Q: The target is the biotinyl-binding domain of mitochondrial acetyl-CoA carboxylase from Saccharomyces cerevisiae, and the design is an 84-residue minibinder.

Target: LEAELNPTQVISPTPGKLVKYLVRSGDHVFAGQQYAEIEIMKMQMPLVAKSDGVIELLRQPGSIIEAGDVIAKLT

Starting design: SKAAMMAALMDLIPVTQKIVKKVSKKNVKGRRAEFEKEVEKVINRVDKRFKKKGEKGFSKKERQALTDFARANWNSLVKKKLNQ

Folding the sequences together gives this model.
């Protein structure tokens, strides 16, 4: 019996300031759907979901995030 | 330009992640050297691509910003991988 418990974590691939969300916790998102906008070097970059699922947002707009930070869960 | 900077940022992210996946406590110095070379390659590649479109190319300040961005990502990702 192989058991591996890996929660679906949505990580930020890049540092920056979380500007806004385009979805709300509890919304269903599709792979490729933009769910947030992050600011890097005064440029706005989209954050897109990598898989389908129901998203739960863990960080508030205005937060300073680092690459690898978990910012949402996707179930 | 804004477009060139964004293109470089977008290319630097997966290159950094690819190398970080190979990092261990035993090889981190060598992987850092590999990372530094790949960052330069990405910046030069995007610079050349946009020059073909008629742009002036990256300034010294822009190159430093891209390098700083990539290094910050490296440091954060490596720290998280090795200290888990």

How does the design sit on the target?

A: The structures and binding outcomes here all come from computer models, not measurements. The binder uses helices 1 and 3. On helix 1, Lys2, Met5, Met6, Leu9, Met10 and Ile13 cover a largely nonpolar target patch of Thr14, Ile40, Met41, Met43 and Met45.

On helix 3, Phe69 shares that patch and joins Asn73 against target Pro15. Binder Ser76, Leu77 and Lys80 gather around target Ala67, with Lys80 forming salt bridges to target Glu66 and Asp69. This design is the initial template, meaning the best so far, from which each variant is made and against which it is compared.

Q: What does p.Ile13Glu + p.Asn73Leu do?

A: Binder Ile13 rests on target Thr14 and Met45, and binder Asn73 on target Pro15. The variant is a poorer predicted binder, with no reliable placement. Burying a charge beside methionine may be costly, though the two substitutions cannot be judged separately.

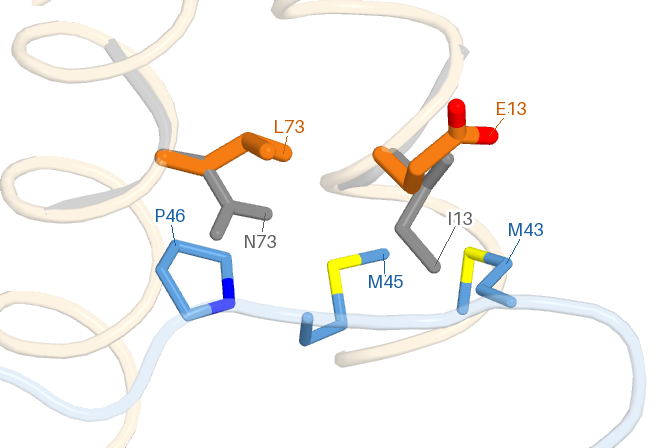
The p.Ile13Glu + p.Asn73Leu sites, with the old binder laid onto the new pose, show old side chains in gray, new ones in orange, and target Met43, Met45 and Pro46 in blue. In every panel, a dashed line is a polar contact in that particular model; some don't hold up in repeat predictions, and the text doesn't count them.

Q: And p.Ser76Lys?

A: Binder Ser76 hydrogen-bonds to the backbone of target Ala67. With lysine there, the design is an equivalent predicted binder, so the template stays. Lys76 forms a salt bridge to target Glu66 while binder Lys80 loses its own. This exchange, along with some shifts in packing, may roughly cancel out.

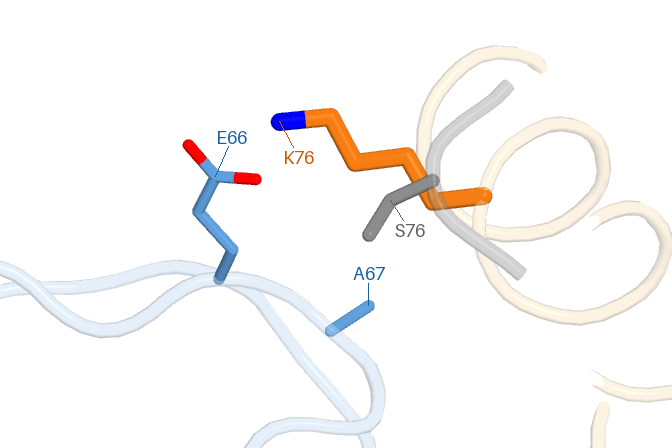
The p.Ser76Lys substitution is shown with target Glu66 and Ala67.

Q: How does p.Ile13Tyr fare?

A: This changes only the isoleucine lying against target Thr14 and Met45, and the result is a poorer predicted binder. Its pose is uncertain. Tyrosine's large ring and hydroxyl probably fit badly in a space that suits a compact nonpolar side chain.

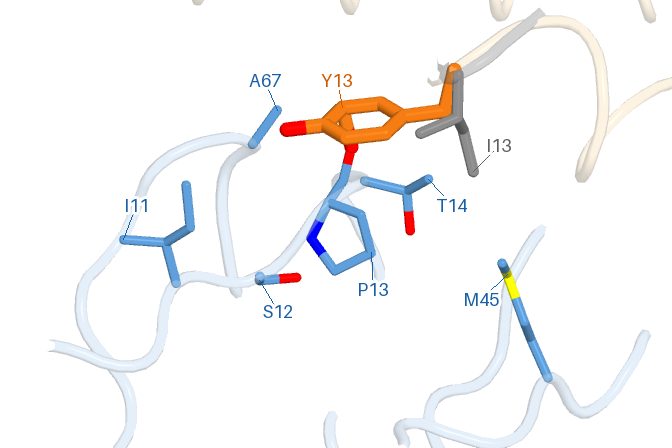
Target Ile11, Ser12, Pro13, Thr14, Met45 and Ala67 are drawn around p.Ile13Tyr.

Q: What about p.Ala65Tyr + p.Leu66Ile?

A: Binder Ala65 and Leu66, on helix 3, only graze target Met41. Replacing both gives a poorer predicted binder that cannot be positioned with confidence. Tyrosine may crowd the interface, or isoleucine's branching near the backbone may disturb the helix.

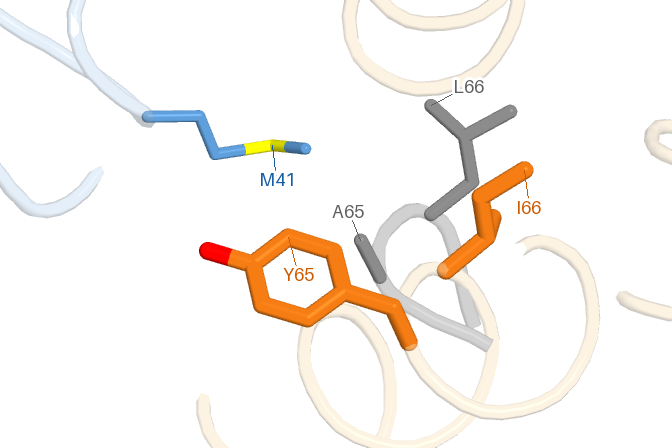
The p.Ala65Tyr + p.Leu66Ile pair appears with target Met41.

Q: What happens with p.Lys2Val + p.Ile13Ala?

A: Binder Lys2 lies along target Met43, while binder Ile13 meets target Thr14 and Met45. This too is a poorer predicted binder, and its contacts are unresolved. Alanine could leave a gap where isoleucine sits, although the valine may also contribute.

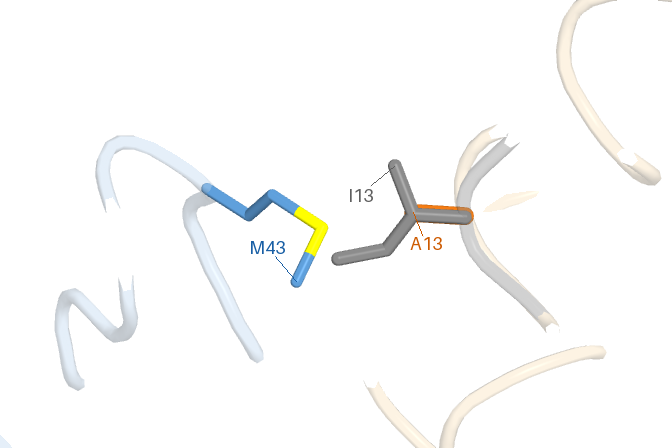
With the old binder laid onto the new pose, p.Ile13Ala is shown with target Met43.

Q: And p.Lys2Ile + p.Gln17Ile?

A: Binder Lys2 touches target Met43, and Gln17, further along helix 1, just brushes target Pro13. The pair makes a slightly poorer predicted binder. No dependable pose emerges, so contacts cannot explain the small decline.

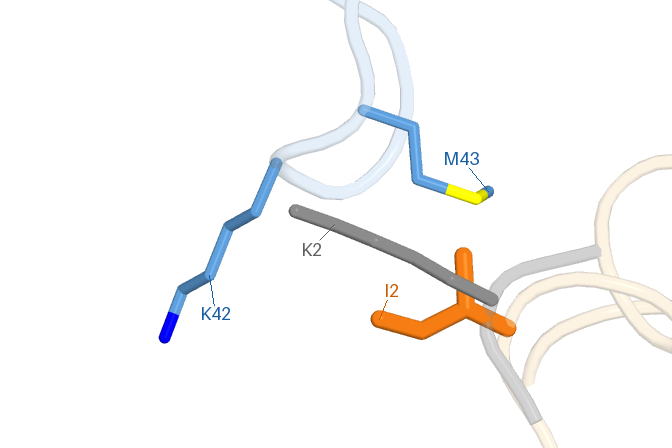
The p.Lys2Ile substitution is drawn with target Lys42 and Met43.

Q: What comes of p.Asn73Ile?

A: Binder Asn73 sits against target Pro15. With isoleucine, the design is a far better predicted binder and becomes the template. Ile73 keeps that contact and reaches target Ala67, against which binder Ser76 now also nestles. Proline and alanine side chains offer an amide no hydrogen bonds, so a nonpolar residue plausibly suits them better. Any similar benefit from the earlier leucine could be masked by its partner, p.Ile13Glu.

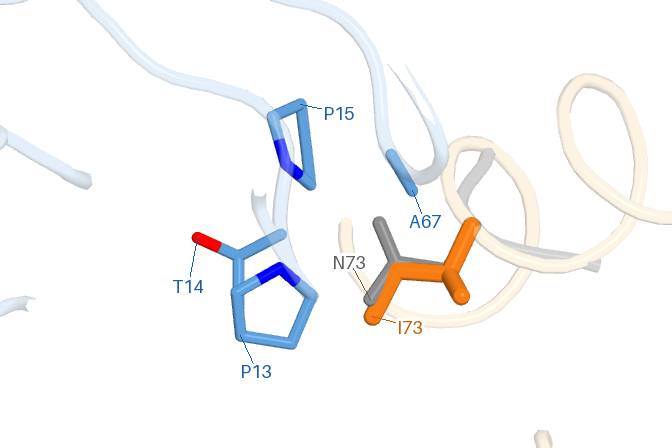
Target Pro13, Thr14, Pro15 and Ala67 are shown around p.Asn73Ile.

Q: How does p.Lys2Glu compare?

A: Binder Lys2 still leans on target Met43. Reversing its charge yields neither a better nor a poorer predicted binder, and the template keeps lysine. Glu2 makes the same contact, though binder Leu9 loses touch with that methionine. The sign of the charge seems to matter little here.

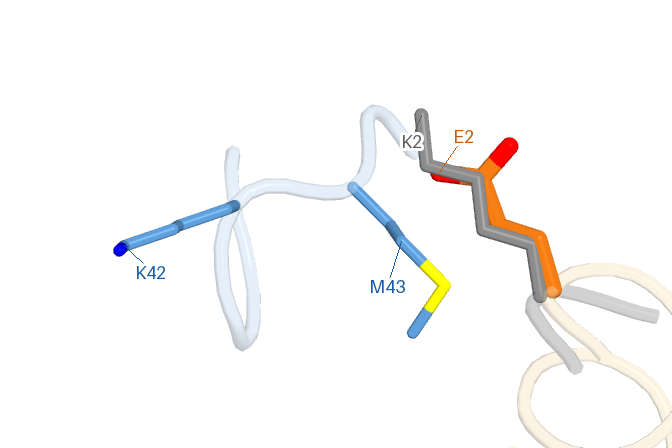
The p.Lys2Glu substitution appears with target Lys42 and Met43.

Q: What about p.Met10Lys + p.Ile73Met?

A: Binder Met10 covers target Met45, and binder Ile73 spans target Pro15 and Ala67. The variant is a poorer predicted binder. Lys10 hardly reaches target Met45, whereas Met73 keeps both partners and adds target Thr14. Elsewhere, binder Leu9 gains target Ile40, but binder Lys2 and Ala65 lose their methionine contacts. Weaker nonpolar packing at position 10 is a plausible cause, without clearing Met73 of a share.

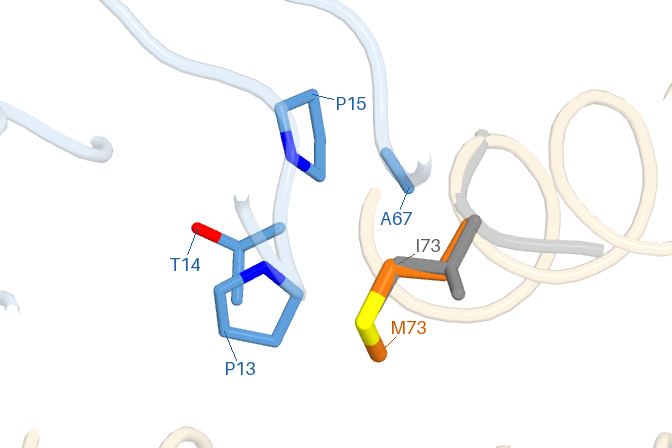
The p.Ile73Met substitution is shown with target Pro13, Thr14, Pro15 and Ala67.

Q: What does p.Leu77Ile do?

A: Binder Leu77 rests on target Ala67. A poorer predicted binder results, despite the similar chemistry. Ile77 retains the contact, but binder Leu9 parts from target Met43 and binder Ala65 from target Met41. The different branching may shift how the helices settle.

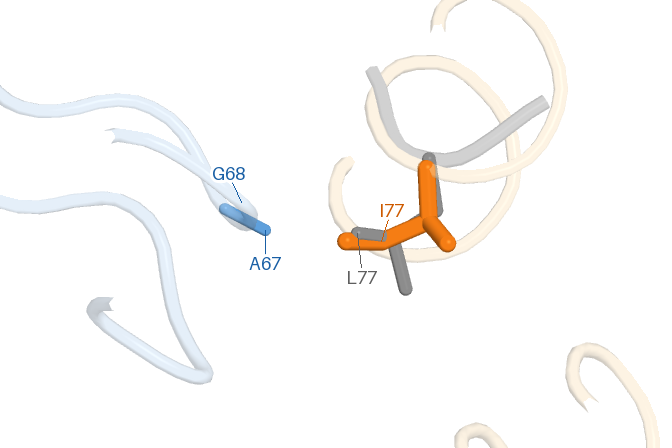
Target Ala67 and Gly68 are drawn with p.Leu77Ile.

Q: And p.Gln17Ile + p.Ala65Phe?

A: Binder Gln17 skims target Pro13, and in this template binder Ala65 sits against target Met41. This is a far poorer predicted binder, with no trustworthy pose. Both variants with a ring at position 65 lose ground, and the other one carrying Ile17 slips only slightly. That suggests crowding by phenylalanine, though no variant isolates it.

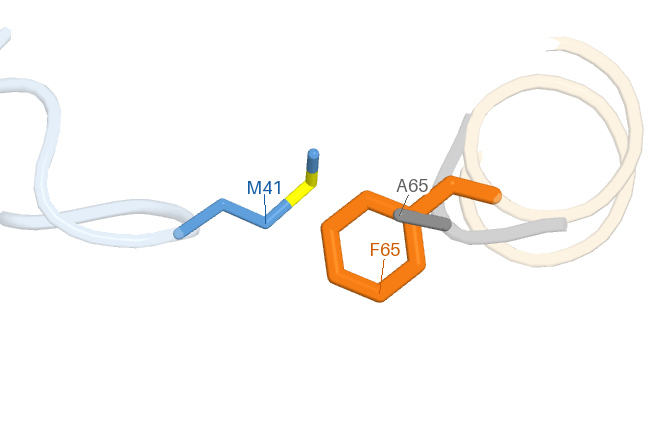
The p.Ala65Phe substitution appears with target Met41.

Q: How does p.Leu9Val + p.Phe69Leu fare?

A: Binder Leu9 contacts target Met41 and Met43, while binder Phe69 covers target Thr14, Pro15, Ile40 and Met41. Together the substitutions give a better predicted binder, and both enter the template. Val9 only lightly touches target Ile40 and the nearby methionines, and Leu69 keeps all the ring's partners except Thr14. Binder Ile13 gains target Pro13, while binder Ala65 leaves target Met41. Smaller side chains may let the helices seat more comfortably, but neither can be credited alone.

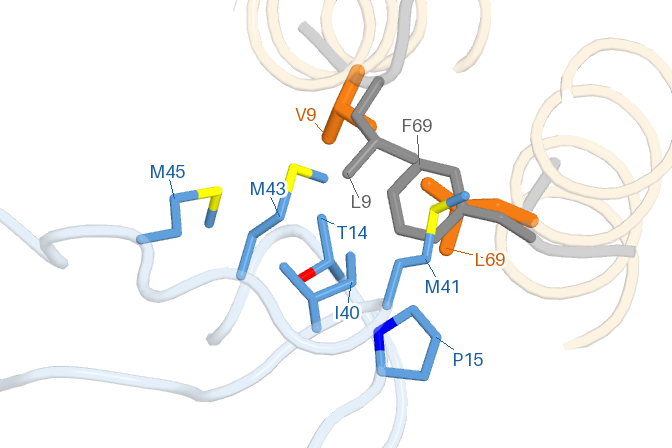
The p.Leu9Val + p.Phe69Leu pair is shown with target Thr14, Pro15, Ile40, Met41, Met43 and Met45.

Q: What happens with p.Met6Asn + p.Ile13Val?

A: Binder Met6 lies across target Met43 and Met45, and binder Ile13 now meets target Pro13, Thr14 and Met45. The outcome is a far poorer predicted binder whose placement is unclear. A short polar residue and a trimmed nonpolar one probably leave the methionine patch poorly covered.

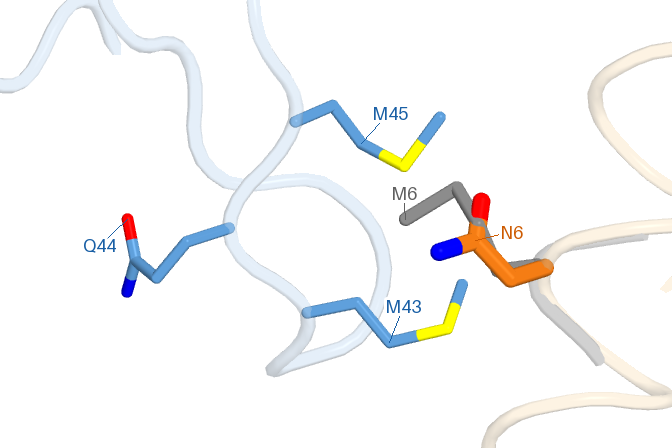
Target Met43, Gln44 and Met45 are drawn with p.Met6Asn.

Q: And p.Ser76Gly + p.Lys79Arg?

A: Binder Ser76 touches target Ala67 and hydrogen-bonds to its backbone, while binder Lys79 has no consistent target partner. The variant is a slightly better predicted binder and becomes the template. Gly76 only grazes target Ala67 and Gly68, and Arg79 takes over the salt bridge to target Glu66 from binder Lys80, which now hydrogen-bonds to target Gln9. Binder Val20 and Lys21 pick up target Leu1, while binder Ile13 and Ile73 lose their proline contacts. A small repositioning may explain the gain, which belongs to the pair.

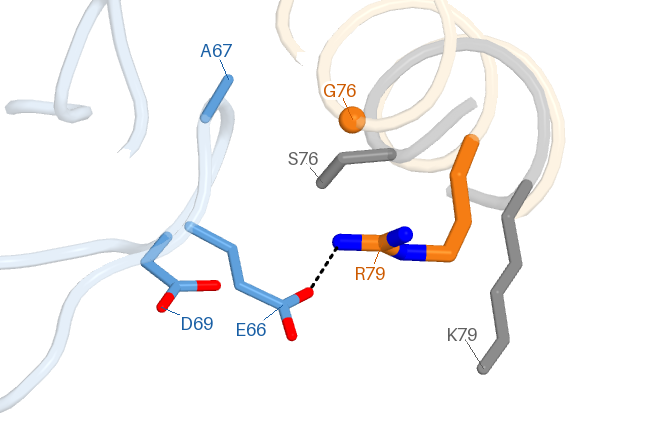
The p.Ser76Gly + p.Lys79Arg pair appears with target Glu66, Ala67 and Asp69.

Q: Which design ranks highest overall?

A: The one carrying p.Leu9Val + p.Phe69Leu + p.Asn73Ile + p.Ser76Gly + p.Lys79Arg. It is a far better predicted binder than the start, with a confidently modelled interface.

Its sequence: SKAAMMAAVMDLIPVTQKIVKKVSKKNVKGRRAEFEKEVEKVINRVDKRFKKKGEKGFSKKERQALTDLARAIWNGLVRKKLNQ

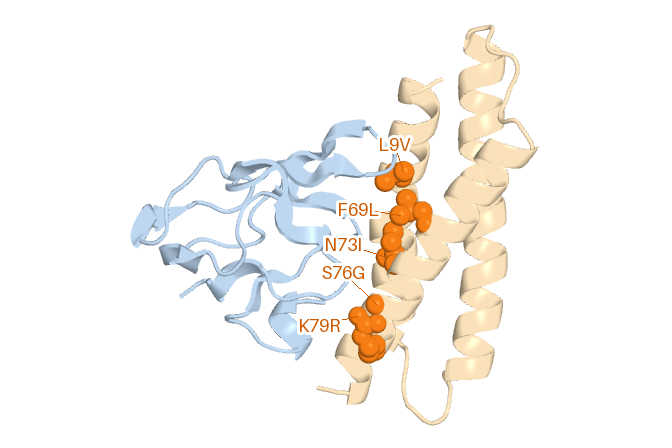
The whole final complex shows the target in pale blue and the binder in pale orange, with side chains that differ from the start as orange spheres.

Q: What does this target want from a binder?

A: The predictions favor nonpolar side chains of moderate size. On helix 1, binder Met5, Met6, Met10 and Ile13 cover the target's Met41, Met43 and Met45. On helix 3, they favor Leu69, paired with Val9 on helix 1, against target Pro15, Ile40 and Met41. Isoleucine at binder position 73, by the target's Thr14 and Pro15 loop, is the clearest single gain, and leucine is preferred to isoleucine at 77. A basic side chain meets target Glu66, with Arg79 plus Gly76 slightly favored.

They argue against tyrosine at binder position 13. Less certainly, because the evidence comes from paired substitutions, they also disfavor smaller or charged residues there, polar residues at 6 and 10, and aromatic rings at 65.